# Designing a nanobody against a baseplate assembly protein

The surface covered by this nanobody joined a helical face of its target, a baseplate assembly protein from Campylobacterales, to a neighbouring strand. All structures and binding outcomes described here came from computation rather than experiment.

Target sequence, possibly a single domain: MKTYQASLEESLKRILETPLGSRVMLPEFGSKLYLLIDRKLDESFKLDFYRYVAEAVEKWEKRIKIERVVLEEVLDSKISYTLYFTNNSSFNGVLNV

Starting nanobody: DVQLVESGGGLVNPGGSLRLSCAASGRTISDSTMGWFRQAPGKEREFVVAIYRSIEMGDAVSLEGRFTISRDNAKNTVYLQINSLRPEDTAVYYCASTRSGGGDYGLRLSDMDYWGQGTLVTVSS

Computed backbone of the complex, before any changes:
């Protein structure tokens, strides 16, 4: 039996950075964050961002529970964000748009 | 049907704090996304912060300690704590809710099925 566990950080990066449908053997894996690329940075964008992150992480990463999703900054076509978890840890991510 | 009633608005000095309440009736809100929106005079209604189950969602300006959303499921009520109030926070604040069930992560204005009547927050300058 093969067993291994990706680190929490590795797992979160894979979940958030993998476009839905891009994995042939598991097309439902990933997130909708890719839909934000080239979109106008308005309220609709921000709301979709929060939704896509929460949905994907809650579905695929069972080792942690998100307490807070924070959009930090949009600068130079990059979106910086932070996820805070109930165990007092956090994850800093960047989305290229 | 669901009714949302906001309260707690008022006139405050800059730097002050307010706690807004949104009492829900007609159904339990525990499985709904609850959000606070605001509309300043002459502006479009804008998103402030939301909570889904126990997950707070918002941008850094909102969540960097000025705006905190919380939920008390026993009282079927959502709260918005606003600290370090500034004149630009003057607006009518609205509580909004999605219907419960799957796909309840919607935070757009069009995703909100129920709205309160609003509560006015005025920050003097």
């Amino acid at each position: 039996m093969k067993t291994y566990q990706a680190s929490l950080e590795e797992s979160l990066k894979r979940i958030l950075e993998t476009p839905l449908g891009s994995r042939v053997m598991l097309p439902e894996f990933g997130s909708k964050l890719y839909l934000l690329i080239d979109r106008k940075l308005d309220e609709s964008f921000k709301l979709d961002f929060y939704r896509y992150v929460a949905e994907a992480v809650e579905k695929w990463e069972k080792r942690i529970k998100i307490e807070r999703v924070v959009l930090e900054e949009v600068l130079d076509s990059k979106i910086s964000y932070t996820l805070y978890f109930t165990n007092n840890s956090s994850f800093n991510g960047v989305l290229n748009v | 049907d669901v009714q949302l009633v906001e309260s707690g608005g008022g006139l405050v000095n800059p730097g002050g704090s307010l706690r807004l309440s949104c009492a829900a009736s007609g159904r339990t809100i525990s499985d709904s996304t609850m959000g606070w929106f605001r509309q300043a005079p002459g502006k479009e209604r804008e998103f402030v912060v939301a909570i889904y189950r126990s997950i707070e969602m918002g941008d850094a300006v909102s969540l960097e300690g000025r705006f905190t959303i919380s939920r008390d499921n026993a009282k079927n009520t959502v709260y918005l704590q606003i600290n370090s109030l500034r004149p630009e926070d003057t607006a009518v604040y609205y509580c909004a809710s999605t219907r419960s069930g799957g796909g309840d992560y919607g935070l757009r204005l069009s995703d909100m099925d129920y709205w309160g009547q609003g509560t006015l927050v005025t920050v003097s300058s």

Numbering runs sequentially along each chain, without an antibody scheme.

The target's helical face presented L47, Y50 and A54 among charged D48, R51, E55 and E58, and was contacted by the binder's CDR3. Binder CDR2 paired, backbone to backbone, with the target strand spanning E67 to L71. Each variant was built on the reference, the best design so far, and compared with it. Swaps always refer to binder residues.

## 1. Positions 56, 57 and 111

E56→L and M57→Y in CDR2, with D111→A in CDR3, were predicted to diminish binding. E56 had formed a salt bridge with target R68, which leucine cannot make, while M57 had packed against target Y50 and V69. D111 had lacked a steady partner. The variant had no reliable placement, so its new contacts were unknown.

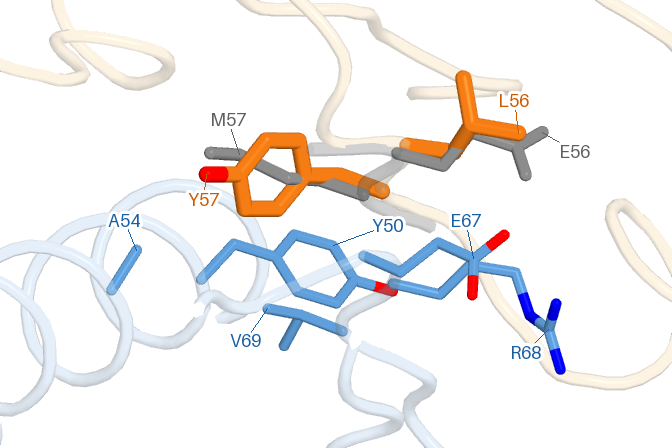
E56→L and M57→Y near target Y50, R68 and V69, with old side chains gray, new ones orange and target residues blue. Here and below, any dashes link polar atoms that lie close in one sampled model; the description keeps to bonds found in a majority of the models.

## 2. Positions 52, 58 and 59

With Y52→H, G58→K and D59→L in CDR2, predicted binding was weaker. Y52 had only grazed target E58, but G58 had made backbone hydrogen bonds to target Y50, V69 and L71, and D59 a salt bridge to target K46. No dependable pose emerged; lysine may have crowded the strand pairing.

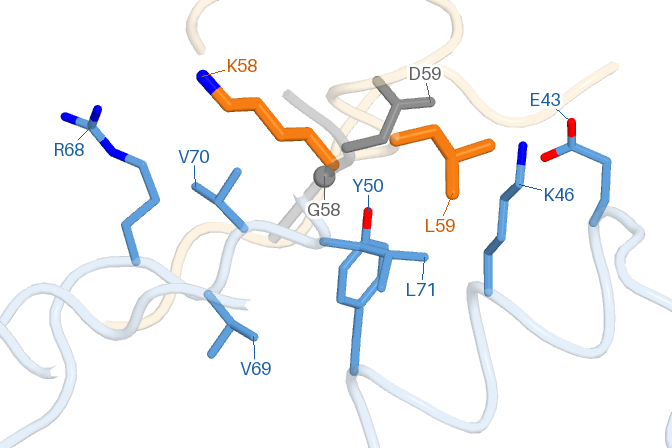
G58→K and D59→L near target K46, Y50, V69 and L71.

## 3. Positions 52, 105 and 108

The variant carrying Y52→G, Y105→R and R108→G underperformed in silico. In CDR3, Y105 had covered target R51, A54 and E55, and R108 had formed a salt bridge with target D48. The new pose was uncertain, but removing both tyrosines plausibly left the helix poorly covered.

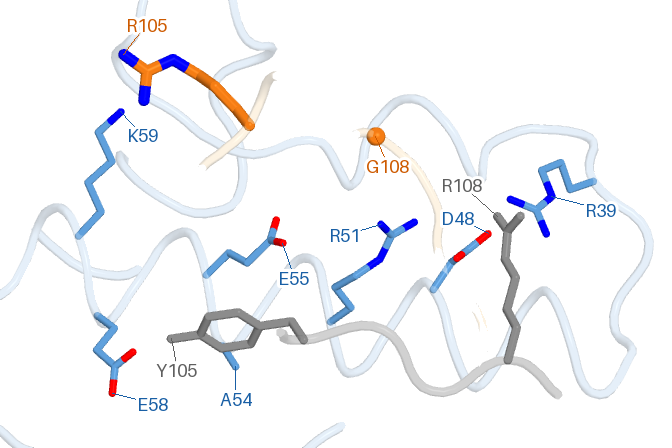
Y105→R and R108→G, overlaid on the earlier pose, near target D48, R51 and E55.

## 4. Positions 52, 56 and 107

After Y52→R, E56→G and L107→F, the modelled interaction got much weaker. Glycine removed the side chain that had met target R68, and phenylalanine added bulk where CDR3's L107 had fitted against target L47 and Y50. Without a trustworthy pose, these possible costs could not be separated.

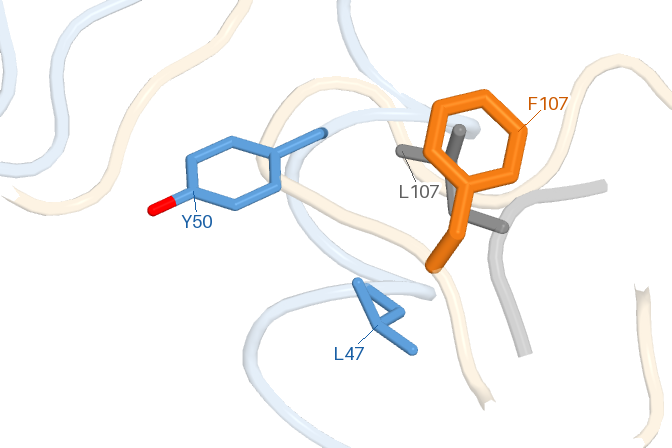
L107→F, overlaid on the earlier pose, beside target L47 and Y50.

## 5. Positions 52, 55 and 57

Y52→F, I55→T and M57→R were predicted to diminish binding sharply. I55 had rested on target I66, and M57 on target Y50 and V69. The complex could not be modelled with confidence, though polar or charged replacements probably suited these hydrophobic partners poorly.

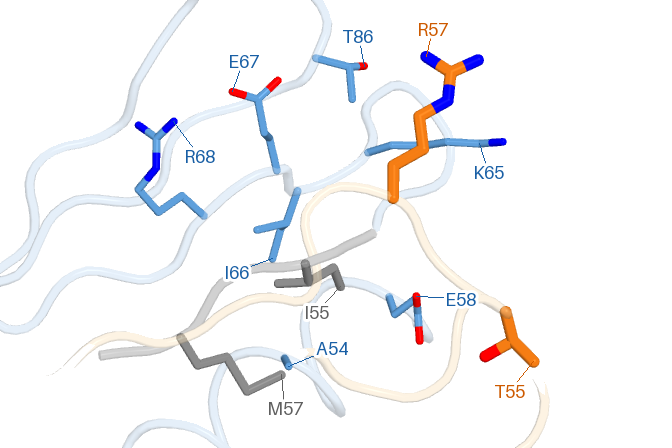
M57→R and I55→T, overlaid on the earlier pose, near target A54, I66 and R68.

## 6. Positions 52, 56 and 58

Predicted binding was far weaker with Y52→H, E56→D and G58→D. Aspartate kept the charge at 56 but shortened its reach toward target R68, while the swap at 58 put a carboxylate beside the paired backbones. Either might have disturbed the strand, but no clear binding mode was found.

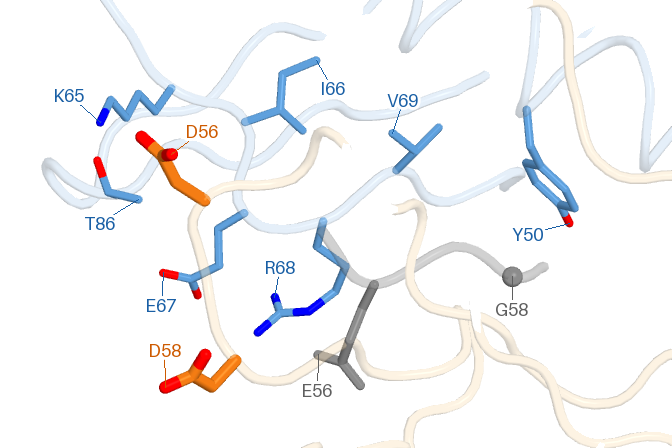
E56→D and G58→D, overlaid on the earlier pose, near target Y50, R68 and V69.

## 7. Positions 55 and 56

Together, I55→T and E56→D underperformed badly in silico. Both shortened side chains that had reached the target, at I66 and R68 respectively, and the placement was again unreliable. Even conservative-looking swaps could evidently be costly here.

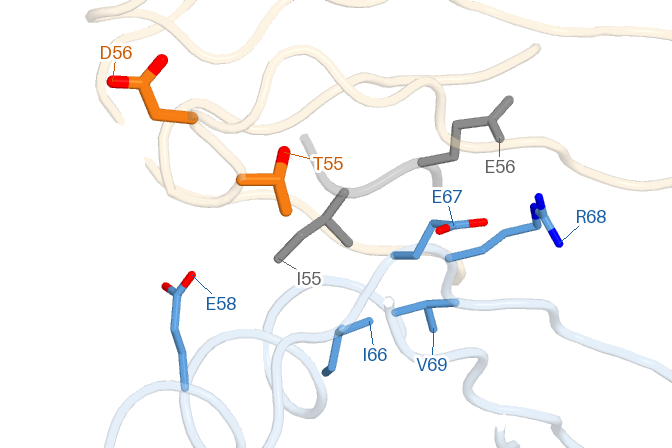
I55→T and E56→D, overlaid on the earlier pose, near target I66 and R68.

## 8. Positions 52, 106 and 109

Y52→W, G106→H and L109→Y were predicted to boost binding. Where tyrosine had skimmed target E58, W52 packed on target A54 and E55; its broad ring plausibly filled the space above the small alanine. In CDR3, H106 brushed target L35 rather than R51, and Y109 gained a faint contact with target D48. Binder Y105 lost its hydrogen bond to target E58, though I55 now packed there. All three swaps entered the reference.

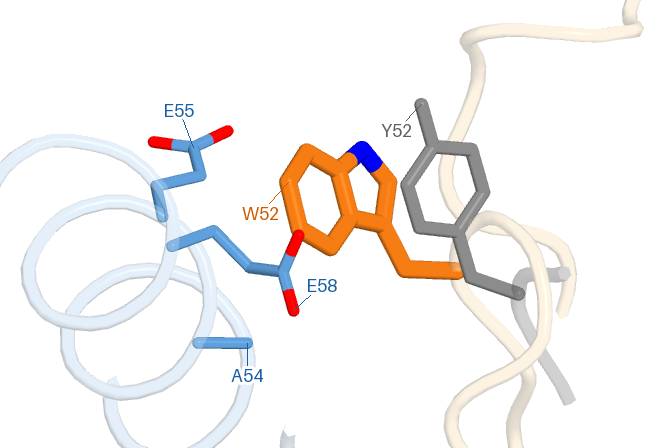
Y52→W beside target A54, E55 and E58.

## 9. Positions 55 and 111

The modelled interaction became much weaker with I55→F and D111→F. I55 had lain against target E58 and I66, a space perhaps too tight for a ring. D111 had by now formed a salt bridge with target R51, while sitting near the like-charged target D48. No credible pose showed where either phenylalanine went.

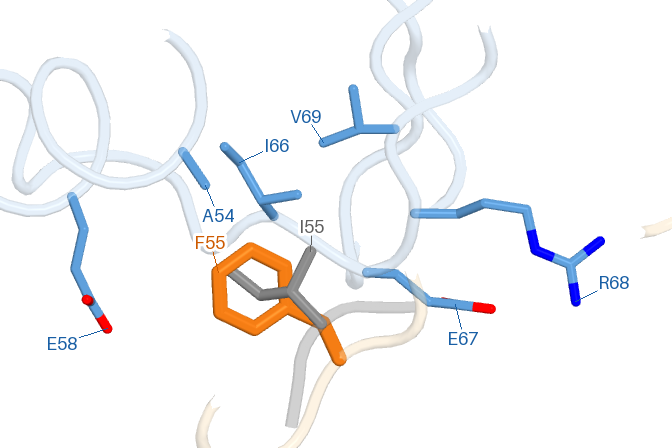
I55→F near target E58, I66 and R68.

## 10. Positions 56, 108 and 111

E56→Q, R108→G and D111→S outperformed the reference by a wide margin in silico. Q56 gave up the salt bridge to target R68 but kept its packing there and its backbone bonds to target E67 and V69. G108 and S111 made no steady contacts. Their predecessors had each formed a salt bridge, but R108 had also sat near target R39, and D111 near target D48.

Relieving those like-charge pairings may have helped, as may the new contacts from binder T33, W52 and G101 to target R51. No swap could be credited alone, and R108→G had also appeared in the weaker variant 3. This design became the reference.

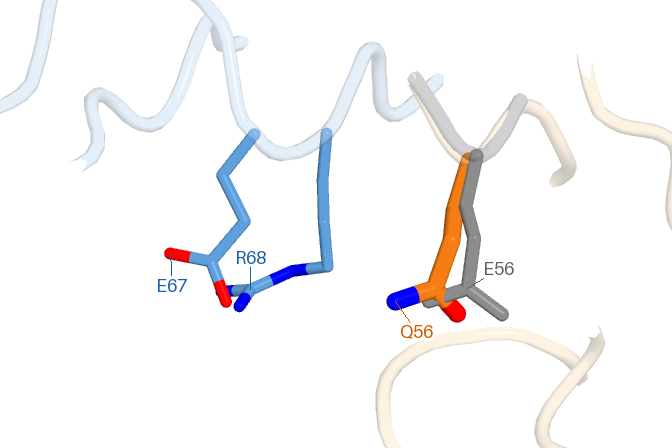
E56→Q beside target E67 and R68.

## 11. Positions 55 and 58

Pairing I55→L with G58→F left predicted binding far weaker. I55 had packed against target E58, I66 and R68, and leucine moved its branch point. Phenylalanine placed a large ring where glycine had bonded to the target strand. Crowding was a reasonable guess, although the pose remained unresolved.

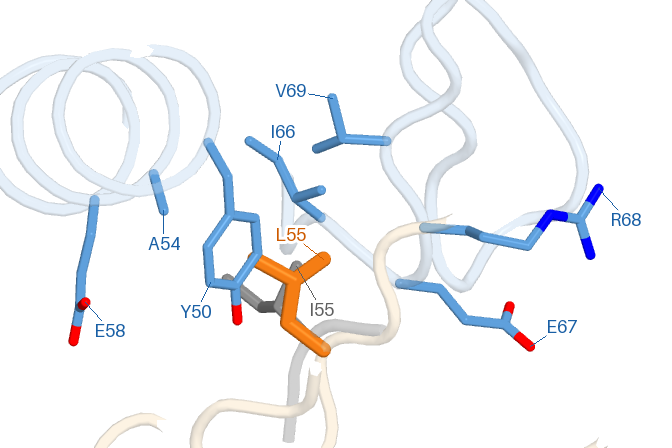
I55→L near target E58, I66 and R68.

## 12. Positions 33 and 59

T33→V in CDR1 and D59→L were predicted to diminish binding greatly. Valine still touched target R51 but lacked threonine's hydrogen bond. Leucine only grazed target V70, whereas aspartate had bonded to target K46 and Y50. Binder G101 and S110 also lost hydrogen bonds. Hydrophobic groups appeared to be poor substitutes for these polar links.

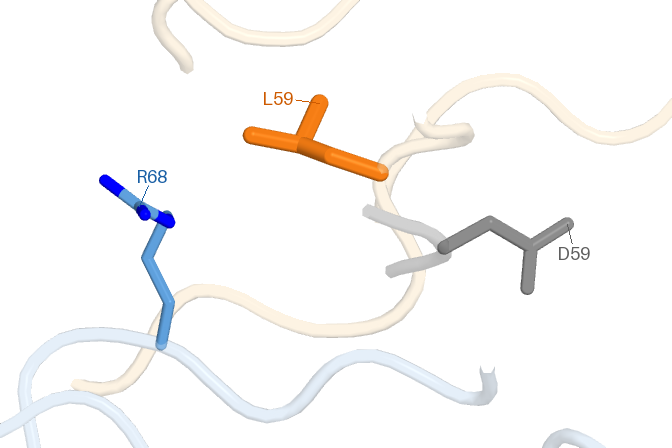
D59→L near target R68, with the old binder overlaid on the new pose.

## 13. Positions 33, 58 and 109

With T33→I, G58→T and Y109→V, the design underperformed severely in silico. I33 traded the hydrogen bond to target R51 for packing, and binder W52 and G101 lost their hold on that arginine. V109 left target R39, only skimming S44 and D48. T58 kept glycine's backbone bonds, so the contacts revealed no cost there.

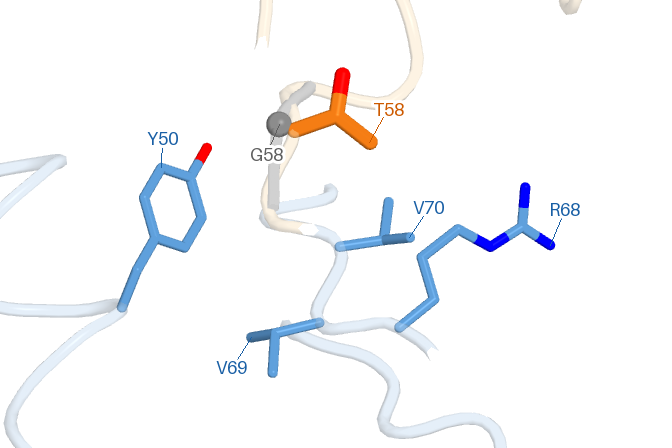
G58→T near target Y50, V69 and V70.

## 14. Positions 56, 109 and 110

The modelled interaction weakened after Q56→W, Y109→K and S110→R. W56 preserved the strand pairing and the packing on target R68. The likelier cost lay in CDR3, where Y109 had packed on target R39 and S110 had hydrogen-bonded to target S44 and D48. Both long, positive replacements merely brushed target S44.

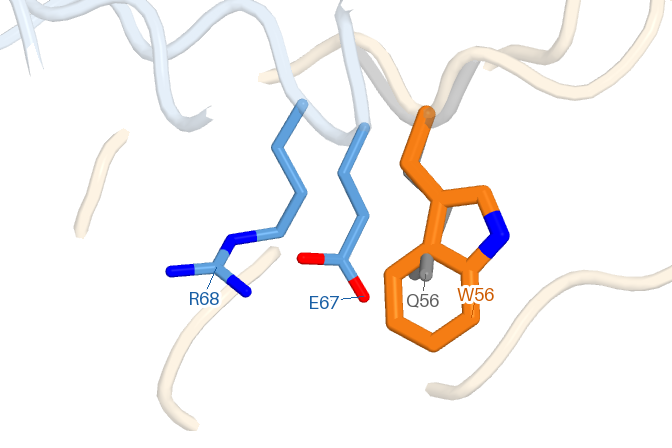
Q56→W beside target E67 and R68.

## 15. Positions 55 and 109

Predicted binding was stronger with I55→V and Y109→H. Valine, hydrophobic and β-branched like isoleucine, stayed on target I66 and R68 while releasing E58. Histidine kept a ring against target R39 and added a backbone hydrogen bond to target D48. Binder D31 also gained a salt bridge to target R51. These polar gains may have explained the improvement, and both swaps were carried forward.

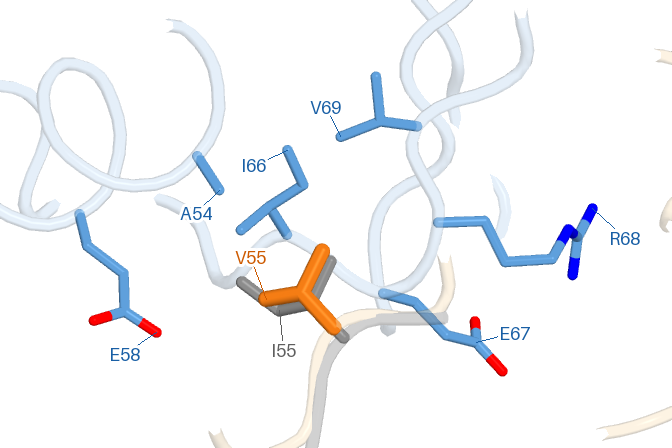
I55→V near target E58, I66 and R68.

## 16. Positions 58 and 110

G58→S and S110→R made the modelled interaction much weaker. S58 retained the backbone bonds, but R110 lost serine's hydrogen bonds to target S44 and D48 and its packing on target L47. Binder D31 and W52 also let go of target R51. As in variant 14, arginine seemed ill suited to a site where a small hydroxyl had fitted.

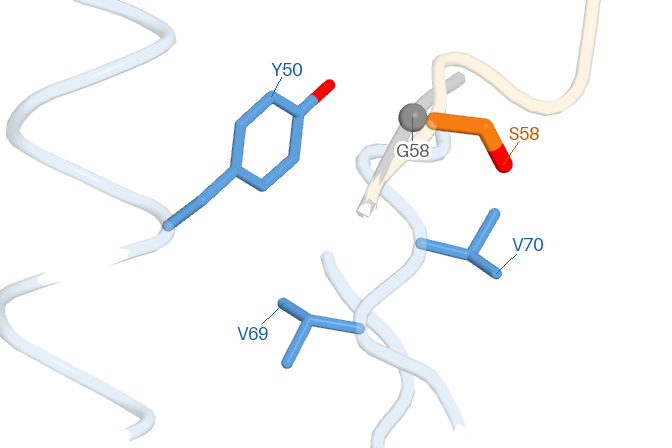
G58→S near target Y50, V69 and V70.

## 17. Positions 52, 55 and 109

W52→Y, V55→I and H109→K were predicted to diminish binding substantially. Tryptophan had covered target R51, A54, E55 and E58, whereas tyrosine only skimmed A54 and E58. K109 lost the contacts with target R39 and D48, and binder D31 lost target R51. I55 regained target E58 and had served in earlier references, making the other swaps likelier causes.

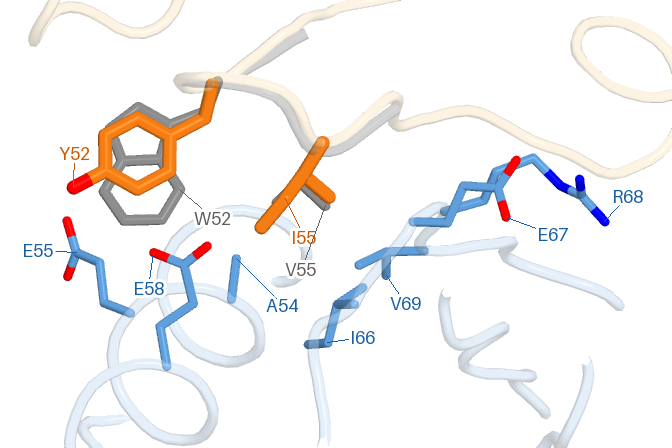
V55→I and W52→Y near target A54, E55, E58 and I66.

## What the target wants from a binder

Variant 15 was the best design overall, with a confidently modelled interface and far stronger predicted binding than the start. It carried Y52→W, I55→V, E56→Q, G106→H, R108→G, L109→H and D111→S.

Final nanobody: DVQLVESGGGLVNPGGSLRLSCAASGRTISDSTMGWFRQAPGKEREFVVAIWRSVQMGDAVSLEGRFTISRDNAKNTVYLQINSLRPEDTAVYYCASTRSGGGDYHLGHSSMDYWGQGTLVTVSS

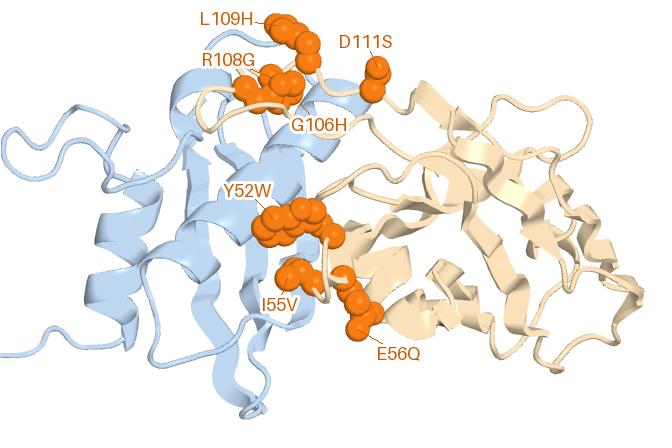
The final complex, target pale blue and binder pale orange, with side chains that differ from the start shown as orange spheres.

Because swaps always came in groups, each preference remained an inference. Along the target strand, the predictions favored backbone pairing through binder positions 56, 58 and 60, with glutamine at 56 and glycine at 58. Beside it, they favored valine or isoleucine at 55 against target I66, and methionine at 57 against target Y50.

On the helical face, they favored tryptophan at 52 over target A54, with polar partners for the charges: binder D31 for target R51, R53 for target E58, and a small serine at 110 for target S44 and D48. A ring at 109, histidine in the best design, suited target R39.

The predictions disfavored any side chain tried at 58, hydrophobic replacements for binder T33 or D59, and long positive residues at 109 or 110. They also suggested avoiding charges at 108 and 111, where salt bridges came with a like charge nearby.